Scientist: How does a small protein grip a surface where hydrophobic patches lie among acidic side chains? That is the problem posed by this nuclear transport factor 2 family protein from an unclassified Microbacterium.

The target is: MPDIDAESAVRRAGTPDAPRGEAEVRATAVALSDAIVSNDPARIGAYLAEKWRLVDADGITTRQDFLEVVASGRLTHSEMRASGEIDVQVYGSTAVVLARVVNTARFDGEVFEADEWTTDVFVRDDAGWRCVHSHVTAADDARRG

The starting minibinder, of 63 residues, is: MRRREGGSVLGEIVFFAKLPPEFNEIYRRSLEEFKEENPDYTFREFFESFLRSNPRIRRKYLR

This is the structural model for those sequences.
Amino acid sequence: MPDIDAESAVRRAGTPDAPRGEAEVRATAVALSDAIVSNDPARIGAYLAEKWRLVDADGITTRQDFLEVVASGRLTHSEMRASGEIDVQVYGSTAVVLARVVNTARFDGEVFEADEWTTDVFVRDDAGWRCVHSHVTAADDARRG
Amino acid sequence: MRRREGGSVLGEIVFFAKLPPEFNEIYRRSLEEFKEENPDYTFREFFESFLRSNPRIRRKYLR
Repeated sequence: MPDIDAESAVRRAGTPDAPRGEAEVRATAVALSDAIVSNDPARIGAYLAEKWRLVDADGITTRQDFLEVVASGRLTHSEMRASGEIDVQVYGSTAVVLARVVNTARFDGEVFEADEWTTDVFVRDDAGWRCVHSHVTAADDARRG
Repeated sequence: MRRREGGSVLGEIVFFAKLPPEFNEIYRRSLEEFKEENPDYTFREFFESFLRSNPRIRRKYLR
């Protein structure tokens, strides 16, 4: 039998985790985007930790604030997808996901298209991976136009 | 084709979503006027213009 304790120690010391961890996180990140496009606050909330927040140039959006505006029907998303590779780095029970994400949102009848670098931090517990923090900035291509 | 936003608009959206209902008319009117004057507007540009024009709202509702 392989030495499970030695393999676990190497993984905790920063060796990249087995493909299962990365694959699970990548699938979770995609599932969160799909949940957002469903516009179902219960489905979205299942992927967000209770203390999740999103930071952007204008400040901090809490889980409650986001889910409430979705529940009100005033905010909807009709598209959200990575426009390139989804970069996943797993550190034990924590993962950092970097992706360039394009999305289409509607708020009070106004349509917005966004292209953003997004960093999401996921933490795994017995129930699976949940996003605990998000940070978004505009992608540089928007300035070159 | 619409230009992309210069960054996330979720913070601005949540700000307007949390304003008390008595500000809905000024918000909607301000947005329509801004759009007419700025056909390639970004929501961030509108948000900043709205705050400049409504300093009492900014002081009370922007953290």

Colleague: Every structure and binding outcome here is computed rather than measured. Each mutant is compared with the working design, the best binder so far.

Scientist: Is E12R/F43G predicted to bind better, worse or the same?

Colleague: About the same. In the binder's first helix, Arg12 turns an unfavorable pairing with target Asp58 into a salt bridge. In its third helix, Gly43 gives up most of the packing against target Phe112. The effects may cancel, or both may be small.

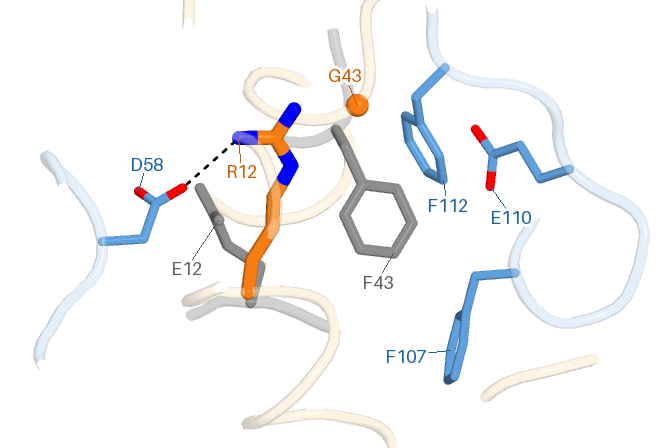
E12R/F43G near target Asp58 and Phe112, with old side chains gray, new ones orange and target residues blue. These views use one predicted model apiece and draw its polar contacts as dashes; some don't hold up in repeat predictions, and the text doesn't count them.

Scientist: True or false: G7V changes predicted binding very little.

Colleague: True. Valine in the binder's opening loop rests against target Ala138, which glycine only grazes, but that brings no clear benefit.

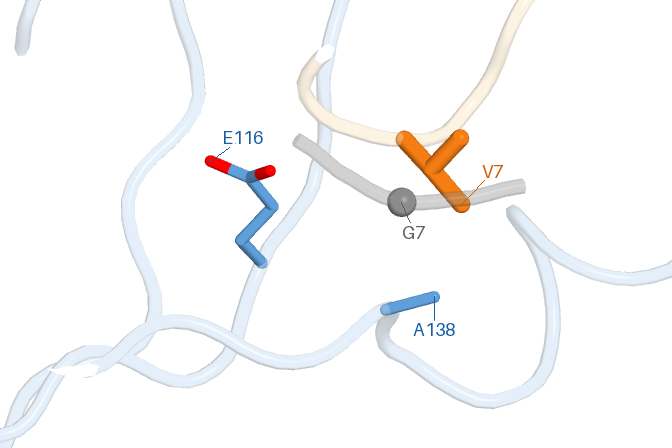
G7V beside target Glu116 and Ala138.

Scientist: Does R2H/A17E gain or lose affinity?

Colleague: It loses predicted affinity. The binder's loop gives up Arg2's hydrogen bond to the backbone of target Val111. In the first helix, Glu17 still touches target Val69 but lacks alanine's contact with target Phe107 and its backbone hydrogen bond to target Arg74. A carboxylate may suit this hydrophobic spot poorly, though either substitution could be responsible.

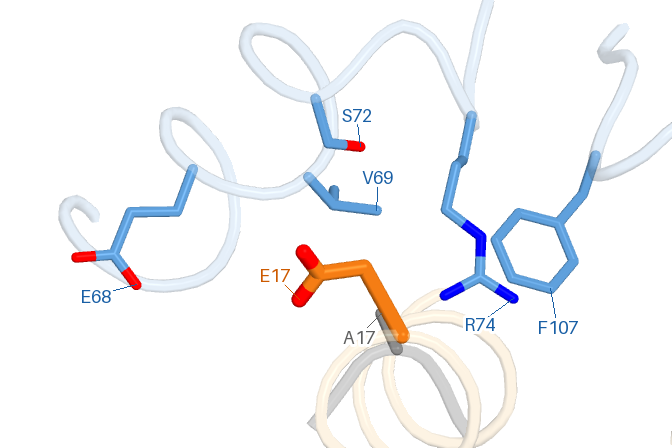
A17E among target Val69, Arg74 and Phe107.

Scientist: Rank E12N against the working design: which binds more strongly?

Colleague: Neither; the predictions look equivalent. Binder Asn12 removes a negative charge near target Asp56 and Asp58 and hydrogen-bonds to the latter. Relieving that repulsion appears insufficient by itself.

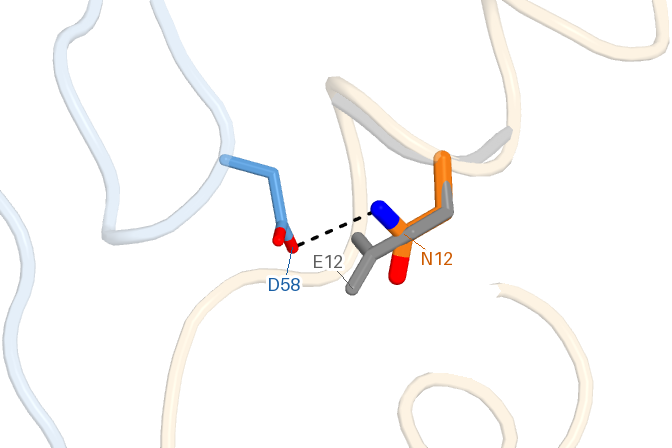
E12N beside target Asp58.

Scientist: Is G11H better, worse or the same?

Colleague: Better in the predictions, so it joins the working design. Binder Gly11, in the first helix, makes a backbone hydrogen bond to target Asp56. Histidine instead bonds to the backbone of target Asp58 and lies against Asp58 and Gly59, probably using surface that glycine cannot reach.

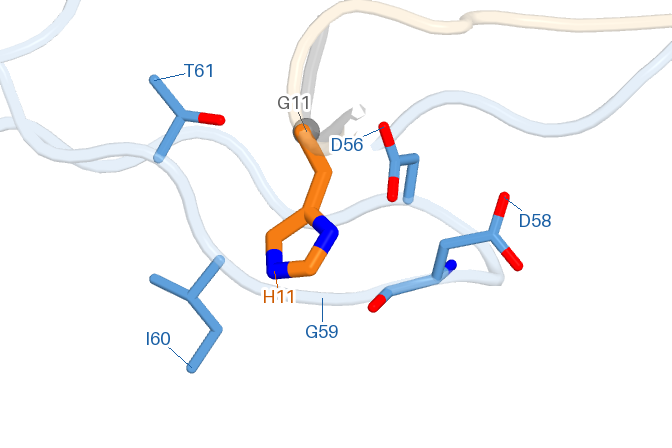
G11H beside target Asp56, Asp58 and Gly59.

Scientist: True or false: K35E makes little difference.

Colleague: False; predicted binding deteriorates. Lys35, in the binder's second helix, forms a salt bridge with target Glu110. Glutamate puts like charges together, which likely explains the decline. Binder Tyr41 also loses its hydrogen bond to that target residue.

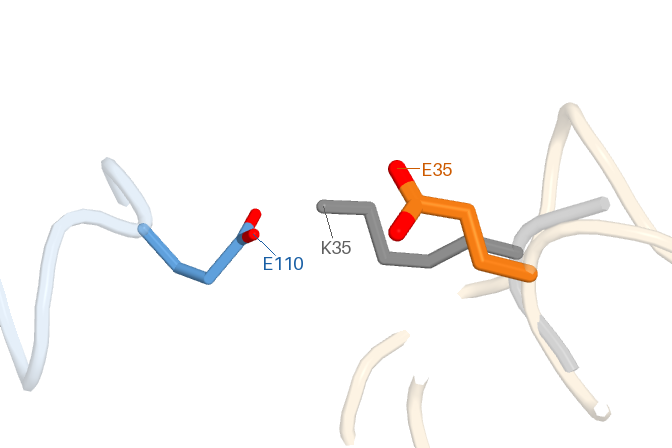
K35E beside target Glu110.

Scientist: Does R3M gain or lose predicted affinity?

Colleague: Neither. Arg3, in the binder's opening loop, only brushes target Glu113, and methionine finds no lasting partner, so little seems to be at stake.

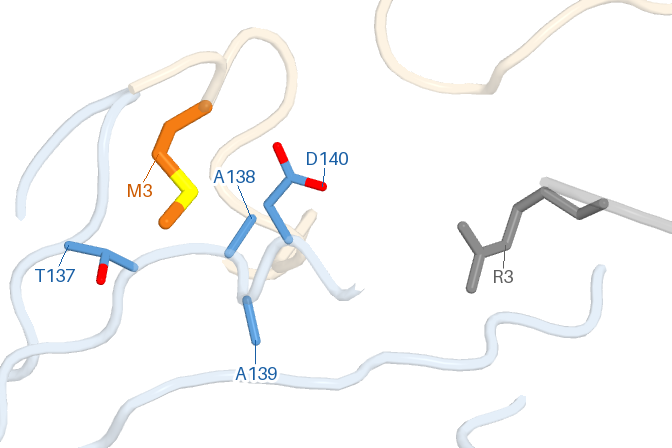
R3M near target Thr137 to Asp140, with the old binder laid onto the new pose.

Scientist: Which should bind more strongly, E12I or the working design?

Colleague: The mutant is predicted to be stronger, and it is kept. Binder Ile12 sits against target Asp58 without a repelling charge. Binder Leu10 and His11 gain backbone hydrogen bonds to target Asp56, and His11 meets target Ile60. Since arginine and asparagine also remove the negative charge, isoleucine's shape may help seat the helix. Those mutants lack His11, however, so the comparison is imperfect.

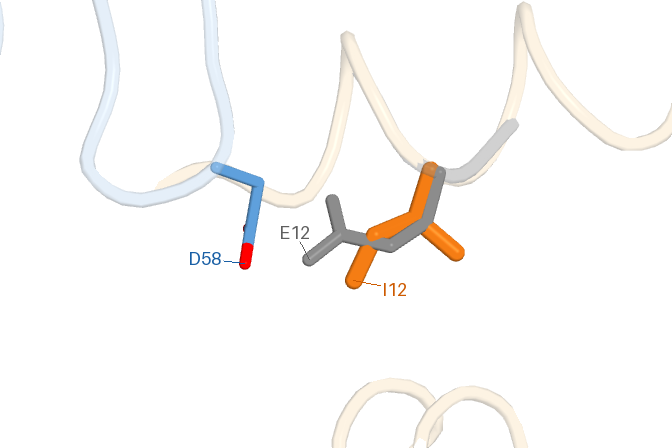
E12I beside target Asp58.

Scientist: Is L10I better, worse or the same?

Colleague: Predicted binding is better, and it carries forward. Like leucine, Ile10 in the binder's first helix nestles against target Leu54, Thr61 and Phe66, with a backbone hydrogen bond to target Asp56. Binder Ser8 actually loses its contacts with that aspartate. The different branching may fit better, but the contacts don't explain the gain.

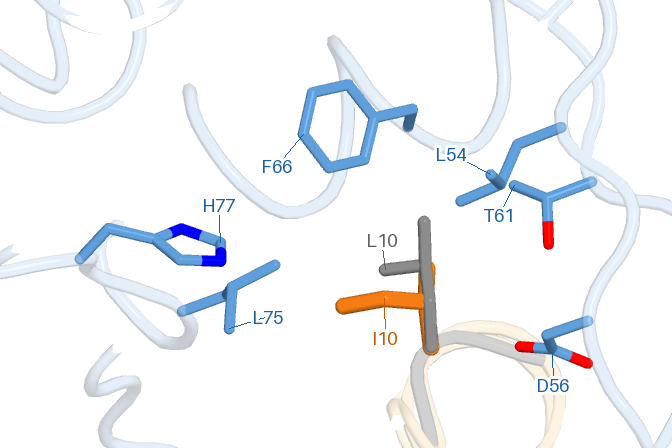
L10I among target Leu54, Asp56, Thr61 and Phe66.

Scientist: True or false: R4K leaves modelled binding much as it is.

Colleague: True. In the binder's loop, Lys4 forms a salt bridge with target Glu113, where arginine has no stable contact. Binder Arg2 also gains a bridge to target Glu110, while binder Glu5 leaves target Phe112. Such pairings on a flexible loop may be worth little in water.

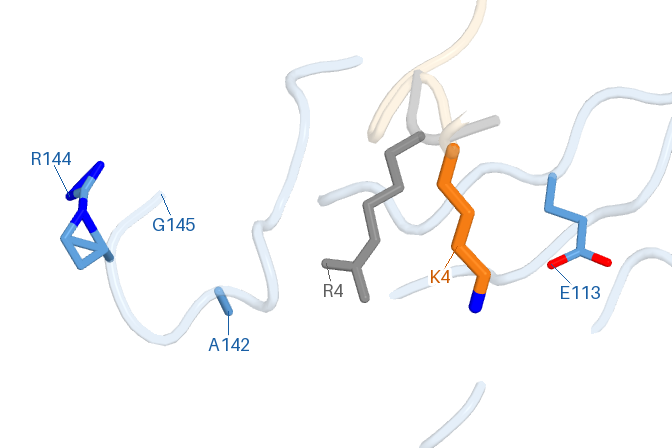
R4K near target Glu113 and Arg144.

Scientist: Does E25A raise or lower expected affinity?

Colleague: Neither. This position in the binder's second helix has no persistent contact with the target as either glutamate or alanine.

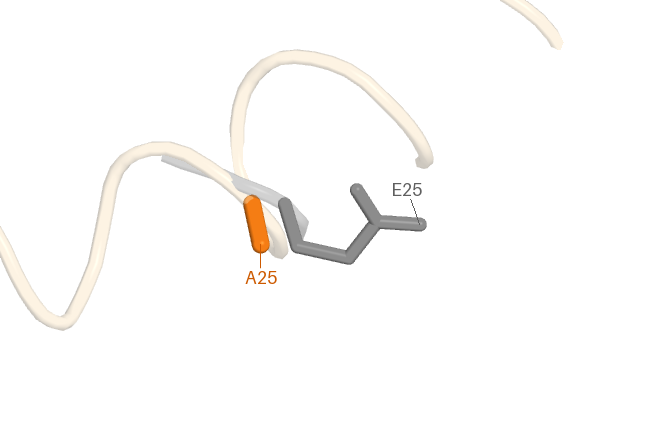
E25A, with no target residue close enough to be drawn.

Scientist: How does E5D/F23K rank against the working design?

Colleague: The mutant is modelled as stronger, and both substitutions stay. The shorter Asp5 in the binder's loop loses most of its contact with target Phe112, and position 23, in the second helix, has no steady target contact before or after. Binder Asn24 gains a hydrogen bond to target Arg74, though binder Glu32 approaches the like-charged target Glu110. The benefit may be indirect, and neither substitution can take the credit alone.

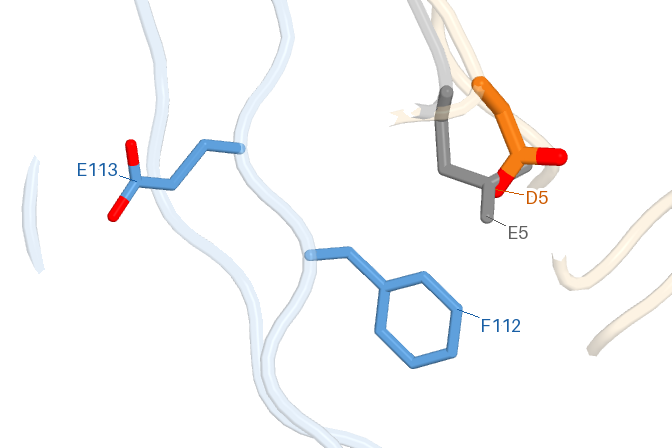
E5D beside target Phe112 and Glu113.

Scientist: Is H11K predicted to be better, worse or the same?

Colleague: About the same, so histidine stays. Binder Lys11 loses the hydrogen bond to target Asp58's backbone, but keeps those to target Asp56 and Ile60 and still lies along Asp58 and Gly59. Covering this stretch seems to matter more than having a ring.

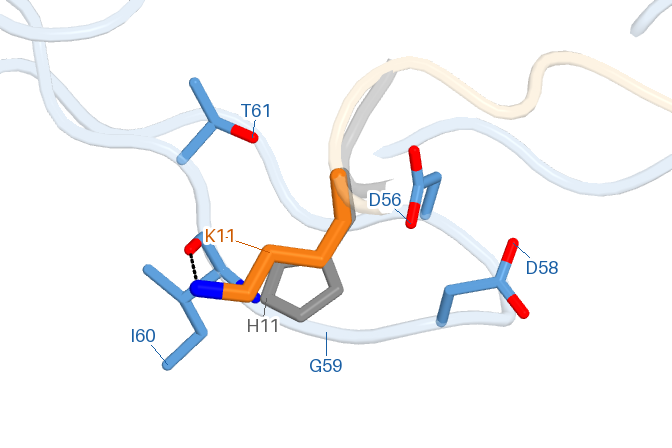
H11K beside target Asp56, Asp58, Gly59 and Ile60.

Scientist: True or false: Y27N hardly changes binding.

Colleague: False; computed binding weakens. Tyr27, in the binder's second helix, hydrogen-bonds to target Asp108. Asparagine loses that contact, probably because it is too short. The bond from binder Asn24 to target Arg74 disappears too.

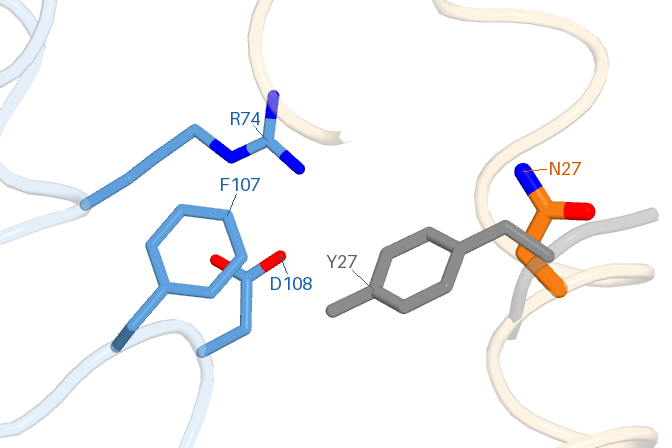
Y27N near target Arg74, Phe107 and Asp108.

Scientist: Does V9M/I13R gain or lose affinity?

Colleague: It is predicted to lose affinity. In the binder's loop, Val9 rests on target Phe112, whereas methionine only skims target Asp56 and Asp58. In the first helix, Arg13 keeps isoleucine's contacts with target Phe107 and Phe112 and adds Leu75, but brings charge into a hydrophobic patch. Lost packing, the cost of burying charge, or both could be responsible.

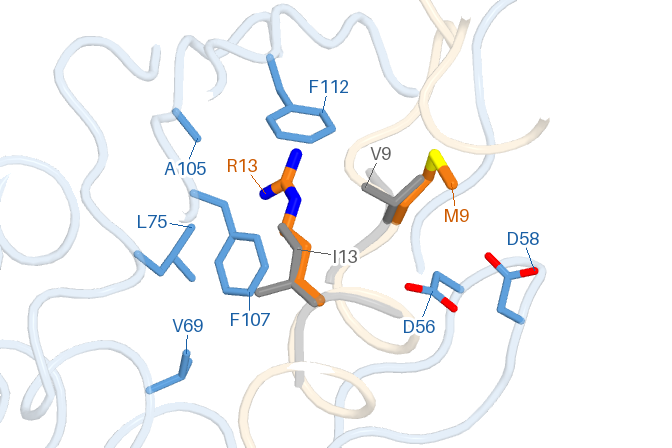
V9M/I13R among target Asp56, Asp58, Leu75, Phe107 and Phe112.

Scientist: Which is the stronger predicted binder, G6K or the working design?

Colleague: They look equivalent. Gly6 in the binder's loop hydrogen-bonds backbone to backbone with target Asp115. Lysine gives that up and just grazes target Ala138, suggesting that the bond is dispensable.

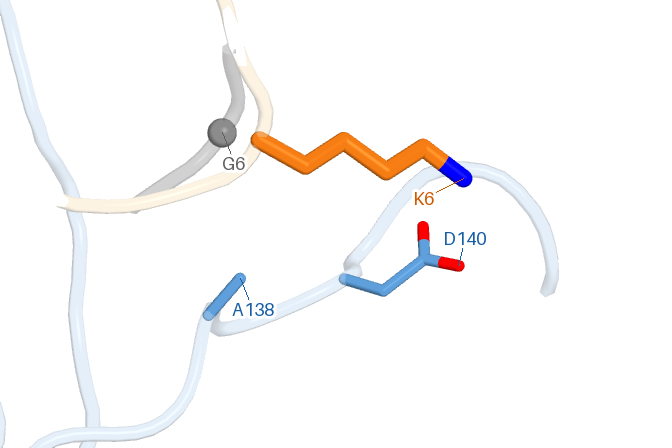
G6K near target Ala138 and Asp140.

Scientist: Is L31A better, worse or the same?

Colleague: About the same in the predictions. Leu31, in the binder's second helix, only lightly touches target Glu110, and alanine loses that contact. Binder Tyr41 also loses its hydrogen bond there without evident cost, which points to charge reversal as the trouble with K35E.

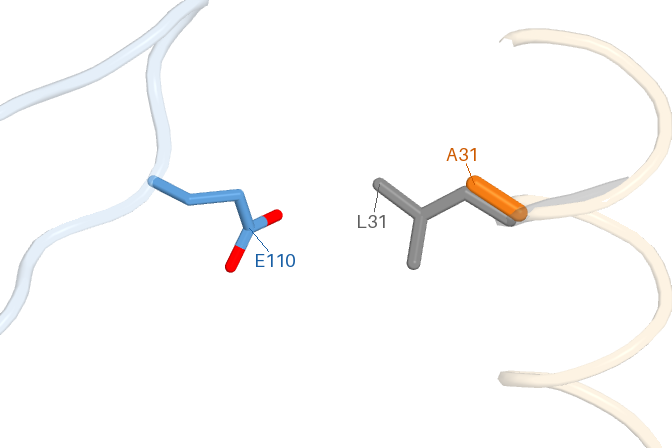
L31A beside target Glu110.

Scientist: Which design comes out best overall?

Colleague: The one carrying E5D/L10I/G11H/E12I/F23K. It is predicted to bind far better than the start, with a confidently modelled interface.

Its sequence is: MRRRDGGSVIHIIVFFAKLPPEKNEIYRRSLEEFKEENPDYTFREFFESFLRSNPRIRRKYLR

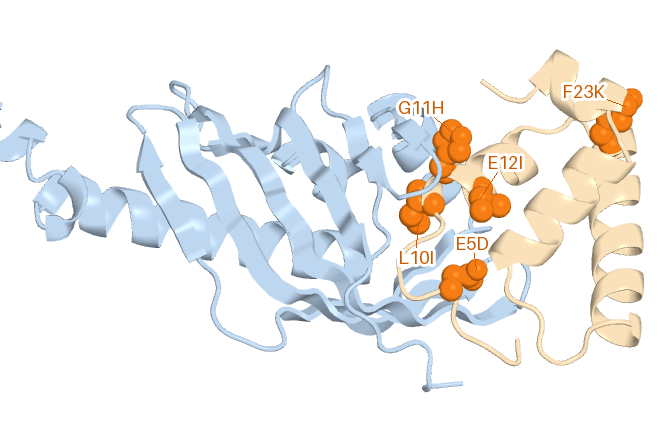
The final complex, with the target pale blue, the binder pale orange and side chains that differ from the start as orange spheres.

Scientist: So what does this target want from a binder?

Colleague: The predictions favor a closely fitted first helix. That means isoleucine at binder position 10 against target Leu54 and Phe66, histidine or lysine at 11 along target Asp58 and Gly59, and isoleucine at 12 beside target Asp58. They also favor keeping binder Val9, Ile13 and Ala17 nonpolar around target Phe107 and Phe112, although that evidence comes from paired substitutions. Binder Asp5 and Lys23 are likewise supported only together.

In the binder's second helix, they favor a long hydrogen-bond donor at 27 for target Asp108 and a positive charge at 35 for target Glu110. Avoid shortening the former or making the latter acidic, and be wary of charge at 13 or 17. Even on this acidic surface, an extra salt bridge does not necessarily improve predicted binding.